# Nanobody variants against a DUF86 domain-containing protein

The target was a DUF86 domain-containing protein.

Target sequence: MKNQDIFLIDILDSLEKIEFYAEKGKDSFFQSSLIQDGIIRNLEIIGEATNRLDPSFHSLYPEIDWRGLISLRNILIHQYHRVDLNLIWSFVLKDIPELKEKIQVIHDKQRSSMH

Starting nanobody, numbered sequentially along its chain: QVQLQESGGGLVQAGGSLRLSCAAAGRTDLIFVMGWFRQAPGKEREFVGTMRWLVGSTYYADSVKGRFIISRDNAKNTVYLQMNSLKPEDTAVYYCAAAPIELTRVSEADYWGQGTQVTVSS

Co-folded model of the target and the binder:
């Protein structure tokens, strides 16, 4: 329970960094390898923190595709030449806001159960 | 290569319910969107609804919104379409589709299933 909270905080921190790096928009993302690398690195961190969560924790919150997050990290690390920047941007645009909302709700539930 | 297999089609009375399944197999590592399309006789294939895999967010055509529910089983790489309050105009062949980025138009699908017939009688 307590160790899981540390990993949820790591996920939330990385989600906020992705949003910050992406705030200048699509054109800035496609024109800047620095922004691209920052976003990709934080997607990798999310997958690593997800992998450190217990399998029982994953089962408790099936609304998150925990396997998908881990798989995305593995692709970014080992097969980055297969990764289309349009795919990364689609995650930033469509998935990251909802993932952040859902992880925040889960984190809030964990804090409540500690009381 | 990704293979998609639909099941669960059949004949149902208006107002009834039916649940379709679509199992994905093969190289699914870059498939992050799955969804459903349908084709009525003499009509073009049309979007029904889609689900983004990572967070499970869904989006539906206006004609089915509130009646159809997409869900998933990540362990089985399977997506479901729960169809409630069925109408005769829902009669069609239903197709499962998959894509890496977007899936709201026929042209965006990388992979298609064989289709399953749904018939809604008055």
């Amino acid at each position: 329970m307590k160790n899981q909270d540390i990993f949820l905080i790591d996920i939330l921190d990385s989600l906020e960094k992705i949003e910050f790096y992406a705030e200048k928009g699509k054109d800035s993302f496609f024109q800047s390898s620095l922004i691209q690398d920052g976003i990709i690195r934080n997607l990798e961190i999310i997958g690593e923190a997800t992998n450190r969560l217990d399998p029982s924790f994953h089962s408790l919150y099936p609304e998150i595709d925990w396997r998908g997050l881990i798989s995305l990290r593995n692709i970014l690390i080992h097969q980055y030449h297969r990764v289309d920047l349009n795919l990364i941007w689609s995650f930033v645009l469509k998935d990251i806001p909802e993932l952040k909302e859902k992880i925040q709700v889960i984190h809030d539930k964990q804090r409540s159960s500690m009381h | 290569q990704v293979q998609l297999q639909e099941s669960g089609g059949g004949l149902v009375q208006a107002g009834g319910s039916l649940r379709l399944s679509c199992a994905a197999a093969g190289r699914t590592d870059l498939i992050f969107v799955m969804g459903w399309f349908r084709q009525a006789p003499g009509k073009e294939r049309e979007f029904v609804g889609t689900m983004r895999w990572l967070v499970g967010s869904t989006y539906y055509a206006d004609s089915v919104k509130g009646r159809f529910i997409i869900s998933r089983d990540n362990a089985k790489n399977t997506v479901y379409l729960q169809m409630n309050s069925l109408k005769p105009e829902d009669t069609a062949v239903y197709y499962c589709a998959a894509a890496p980025i977007e899936l709201t138009r026929v042209s965006e699908a990388d992979y298609w299933g064989q289709g399953t017939q749904v018939t809604v009688s008055s």

Every structure and binding outcome here came from computation, not from experiment.

## CDR3 and CDR2 along the target helices

Variant 1 made the replacement P100A in the starting nanobody's CDR3. Computed binding rose sharply, and the variant became the running best. Proline and alanine both only grazed target L87, so direct contact did not explain the gain. Elsewhere, binder V55 settled against target K102, binder N74 gained packing on target D65 and a hydrogen bond to the backbone of target P62, and binder F32 left target L87. Removing proline's backbone constraint may have let the nanobody seat differently.

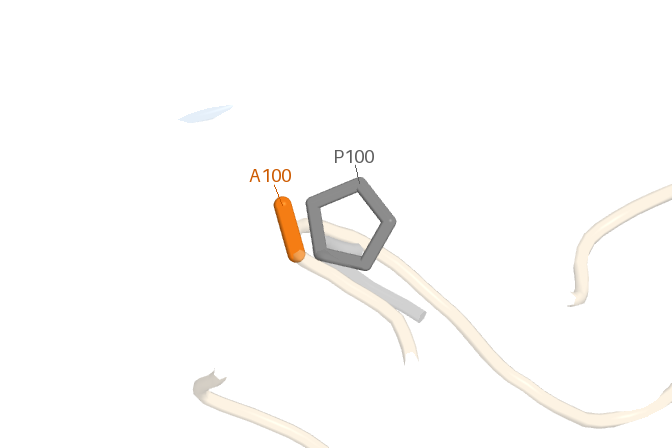
P100A is shown with the old side chain in gray and the new one in orange; target residues, blue in close-ups, are too distant to be drawn here. Each close-up shows one of several predicted models, with close polar atoms joined by dashes; only those that persist from model to model count as bonds in the text.

Variant 2 added I101L to the running best. Computed binding stayed about level, and the replacement was not kept. Leucine lay against target N86 and L87 as isoleucine had, suggesting that this patch accepted either shape. In CDR1, binder D29 reached target I75 and formed a salt bridge with target R82, which binder L30 also met, while binder V55 lost its packing on target K102.

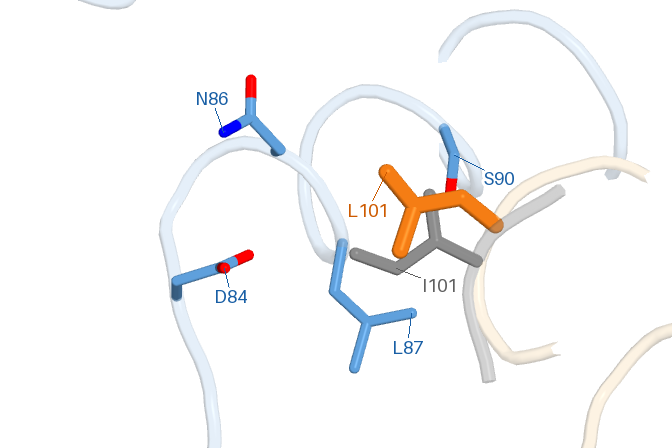
I101L is shown beside target D84, N86, L87 and S90.

Variant 3 carried R52K/V55F in CDR2. By the model it was far less likely to bind, and it was dropped. Binder R52 had rested against target K94 and D95 and formed a salt bridge with the aspartate, while binder V55 had fitted against target E98, L99 and K102. The variant could not be placed reliably, so its contacts were unknown. Lysine's shorter reach or phenylalanine's bulk could have been responsible.

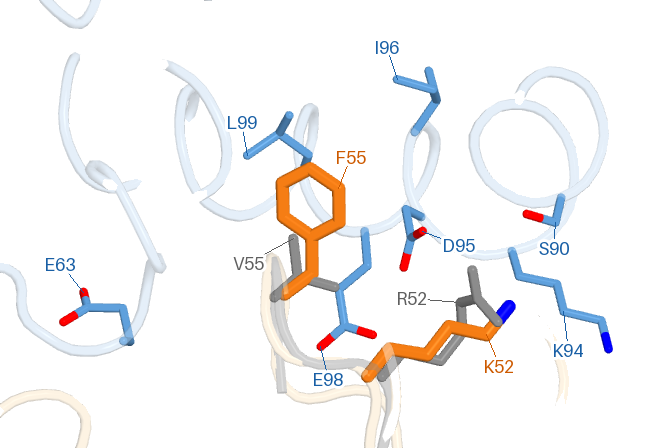
R52K/V55F is overlaid on the earlier design's pose, near target K94, D95, E98 and L99.

Variant 4 changed the same positions with R52Y/V55L. Computed binding fell steeply, and neither replacement was kept. No dependable binding geometry emerged. Tyrosine lacked the charge that had paired binder R52 with target D95, and leucine needed more room than valine beside target E98 and L99, but this variant could not separate the two effects.

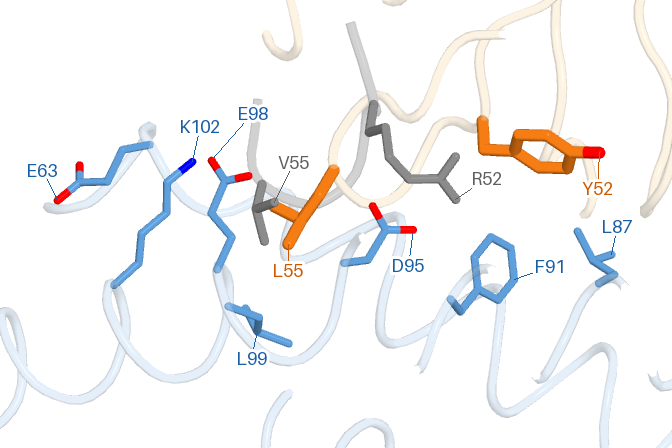
R52Y/V55L is shown with target F91, D95, E98, L99 and K102.

Variant 5, I101S, was about as likely to bind as the running best, by the model, and was set aside. Serine kept the contact with target L87 but lost that with N86, while binder D29 and L30 gained the same contacts as with I101L. A large hydrophobic side chain therefore seemed unnecessary at binder position 101.

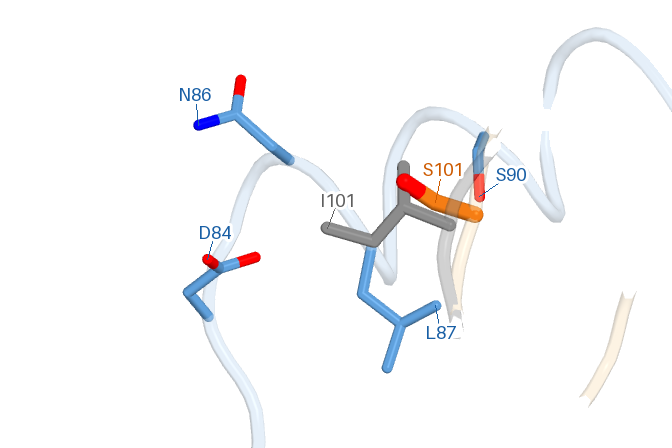
I101S is shown beside target D84, N86, L87 and S90.

## The surface around target F91 and D95

Variant 6 combined CDR1 and CDR2 replacements, F32R/V55I. The model made it much less likely to bind, so the running best stood. Binder F32 had lain against target F91, and binder V55 against target E98, L99 and K102; the variant's position on the target was uncertain. Putting a charge at an aromatic contact was a plausible cost, although the larger isoleucine could also have contributed.

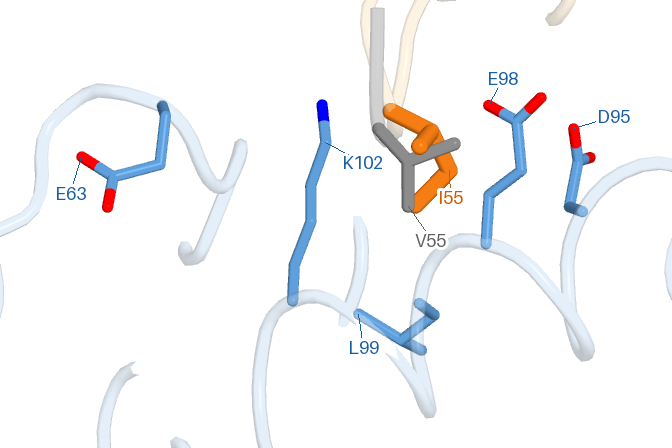
V55I is shown among target E63, D95, E98, L99 and K102.

Variant 7 introduced L54M, which left computed binding essentially unchanged and was not carried forward. Methionine preserved the backbone-to-backbone hydrogen bond with target D65 and the packing on target L69 and F91, exchanging target G68 for D95. Binder W53 lost its hydrogen bond to target D65 and binder N74 its packing there, while CDR1 gained contacts with target I75 and R82. A flexible hydrophobic chain appeared to be an adequate substitute for leucine.

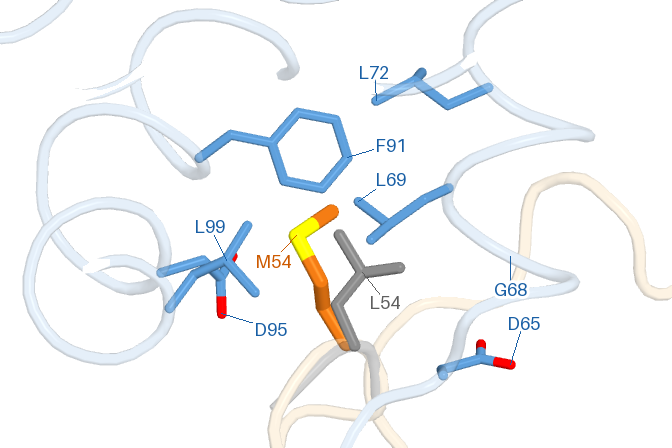
L54M is shown with target D65, G68, L69, F91 and D95.

With S57R, variant 8, computed binding held about steady, and the running best stayed in place. Binder S57 had only brushed target K94 and E98, whereas arginine lay against E98 and formed a salt bridge with it. Binder D29 and L30 also engaged target R82, and binder W53 lost its hydrogen bond to target D65. The added charge pairs brought no net benefit, perhaps because such groups are already well solvated by water.

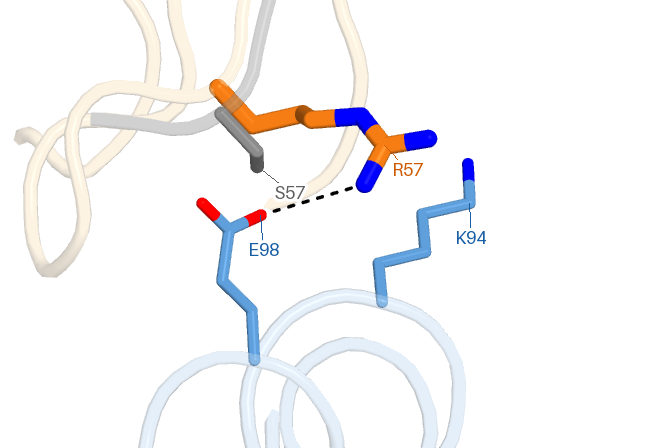
S57R is shown next to target K94 and E98.

Variant 9 carried L54V. Computed binding went down by a wide margin, and leucine was retained. Valine kept the backbone hydrogen bond with target D65 and still touched target L69 and F91, but no longer G68. Binder F32 shifted from target F91 to L87, and the backbone of binder I101 gained a hydrogen bond to target S90. Methionine had lost G68 without penalty, so the likelier explanation was that short, β-branched valine filled this site poorly.

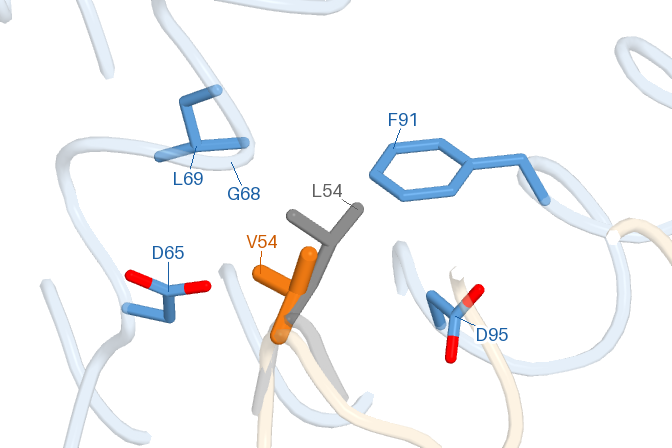
L54V is shown with target D65, G68, L69, F91 and D95.

Variant 10 made R52Y alone. It was far less likely to bind, by the model, and was discarded. No trustworthy complex was predicted, and a neutral ring could not have reproduced the salt bridge from binder R52 to target D95. This replacement was thus enough to cause a large loss without the accompanying V55L of variant 4.

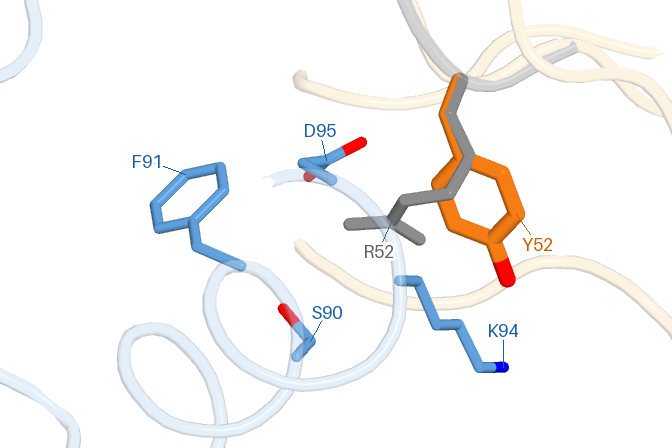
R52Y is overlaid on the earlier design's pose, beside target S90, F91, K94 and D95.

Variant 11, R52K/I101F, sent computed binding far down and was not kept. The old contacts, binder R52 with target K94 and D95 and binder I101 with target N86 and L87, gave way to an unresolved placement. Both variants containing R52K had now fared badly, suggesting that positive charge alone was insufficient. Each also introduced a phenylalanine, however, so lysine's own effect remained uncertain.

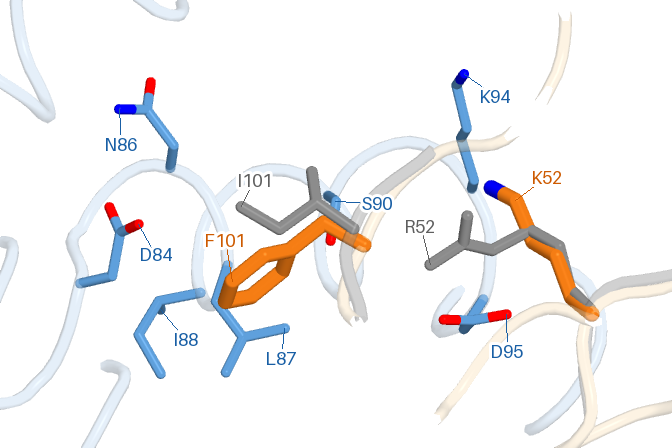
R52K/I101F is overlaid on the earlier design's pose, near target N86, L87, K94 and D95.

Variant 12 introduced R52L. By the model, binding became much less likely, and arginine stayed. Again the nanobody found no well-defined position. Leucine removed the close approach of like charges between binder R52 and target K94, but also the salt bridge to target D95. The attraction apparently mattered more than the repulsion.

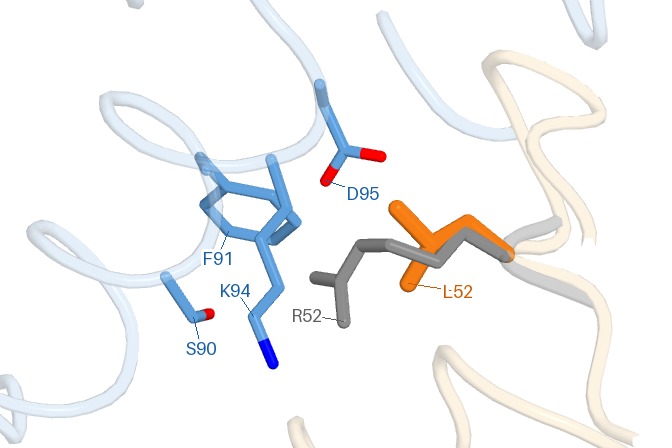
R52L is overlaid on the earlier design's pose, beside target S90, F91, K94 and D95.

## CDR1 and the charged patches of the target

Variant 13 made L30M in CDR1. Computed binding went up, and L30M joined P100A in the running best. Leucine had touched target I75, while methionine reached both I75 and R82. Binder D29 formed a salt bridge with target R82, binder F32 regained target L87, and binder V55 lost its packing on target K102. The longer chain may have fitted better along the arginine, though similar R82 contacts had appeared in neutral variants and did not fully explain the gain.

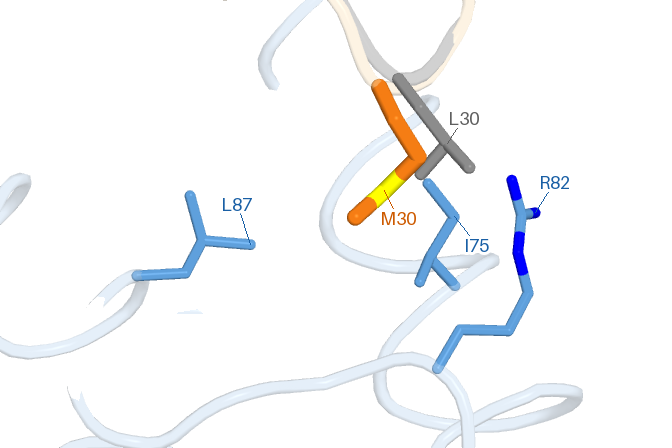
L30M is shown with target I75, R82 and L87.

Variant 14 put E102M into the new running best. Computed binding dropped heavily, and glutamate was retained. Binder E102 had formed a salt bridge with target K94, whereas methionine made no lasting contact. Binder R52 was no longer close to that lysine and gained a hydrogen bond to target S90, while framework R72 lost its hydrogen bond to the backbone of target E63 and framework N74 its packing on target D65. The glutamate probably anchored CDR3 and may have offset the positive charge near binder R52.

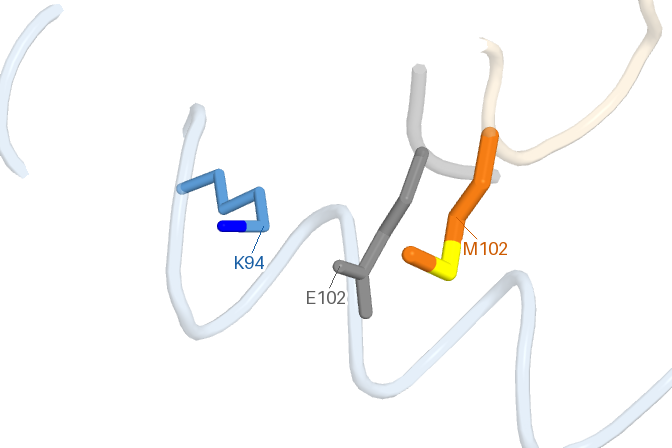
E102M is shown beside target K94.

Variant 15 combined D29S/S57D. The model rated it far less likely to bind, and both replacements were dropped. Binder D29 had touched target I75 and paired with target R82, while binder S57 had skimmed target K94 and E98. The new complex was too uncertain to read. Losing the salt bridge, placing an acid near target E98, or both could have caused the decline.

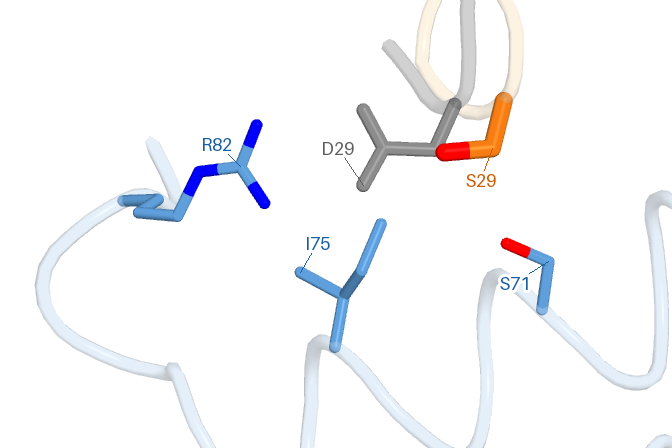
D29S is overlaid on the earlier design's pose, near target S71, I75 and R82.

## CDR2 and the neighboring framework

Variant 16, G56S/S57L, was more likely to bind by the model and became the running best. Binder G56 had made no persistent contact, but serine rested against target E63 and hydrogen-bonded to its backbone. Leucine at binder position 57 only grazed target K94 and E98, as serine had. Framework R72 gained a hydrogen bond to the backbone of target P62, and framework N74 traded packing on target D65 for hydrogen bonds to D65 and R67. Binder V55 lost its backbone hydrogen bond to target K102. The contacts pointed toward G56S, but neither replacement was tested alone, so the gain belonged to the pair.

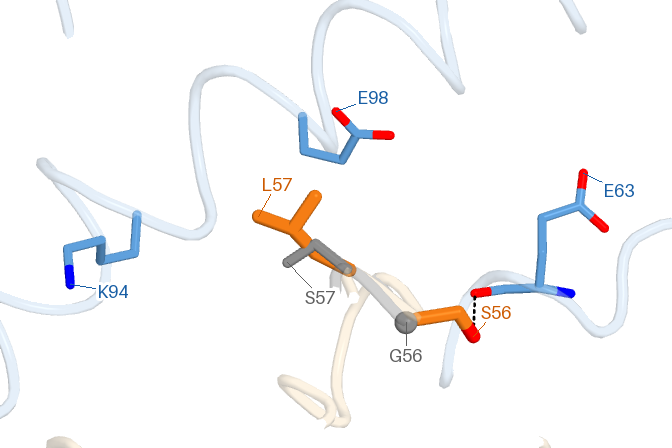
G56S/S57L is shown with target E63, K94 and E98.

Variant 17 introduced R52D. Computed binding went down greatly, leaving the running best unchanged. The model gave no credible arrangement of the complex. Aspartate might have attracted target K94, but it was much shorter than arginine and carried the same charge as the former partner, target D95. As with tyrosine and leucine, loss of that salt bridge was a likely cause.

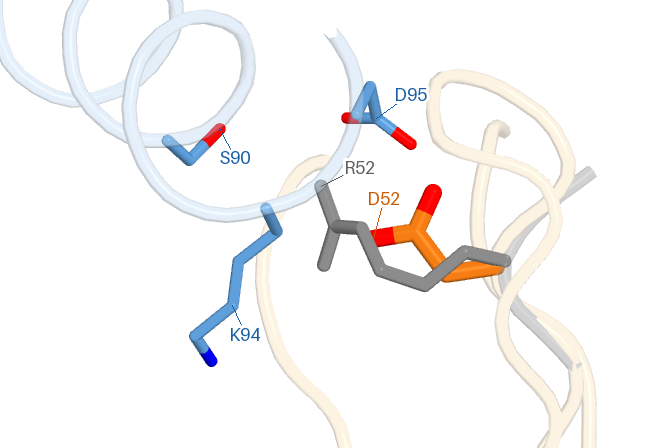
R52D is overlaid on the earlier design's pose, beside target S90, K94 and D95.

## The whole interface

The overall best was variant 16, carrying L30M/G56S/S57L/P100A. By the model it was far more likely to bind than the starting nanobody, and its interface was predicted with confidence.

Final sequence: QVQLQESGGGLVQAGGSLRLSCAAAGRTDMIFVMGWFRQAPGKEREFVGTMRWLVSLTYYADSVKGRFIISRDNAKNTVYLQMNSLKPEDTAVYYCAAAAIELTRVSEADYWGQGTQVTVSS

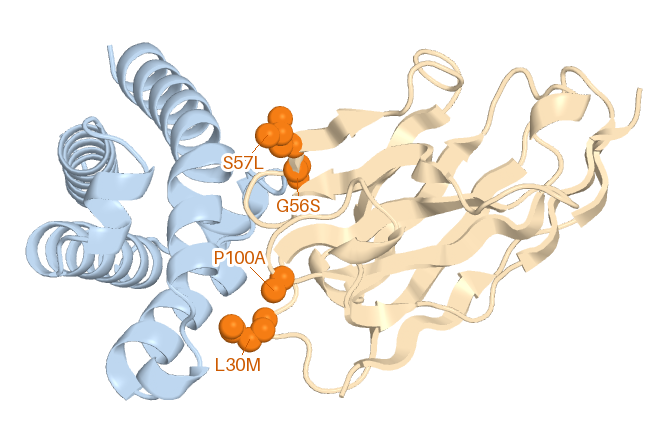
The whole final complex is shown with the target in pale blue, the binder in pale orange and the side chains that differ from the start as orange spheres.

The predictions favored a binder that met target D95 and K94 with complementary charges: arginine at position 52 and glutamate at 102. They also favored leucine or methionine at binder position 54, against target L69 and F91, and methionine at 30, spanning target I75 and R82. Alanine was strongly preferred to proline at binder position 100, and serine at 56 with leucine at 57 helped as a pair. Binder position 101 tolerated leucine or serine, and an added salt bridge from position 57 brought no predicted gain.

The changes to avoid, by the model, were tyrosine, leucine or aspartate at binder position 52, valine at 54, and trading the acid at 102 for methionine. Binder D29, F32 and V55 were replaced only in combinations, all unfavorable, so the predictions more tentatively favored keeping an acid facing target R82, an aromatic ring against target L87 and F91, and a small hydrophobic side chain beside target E98 and L99.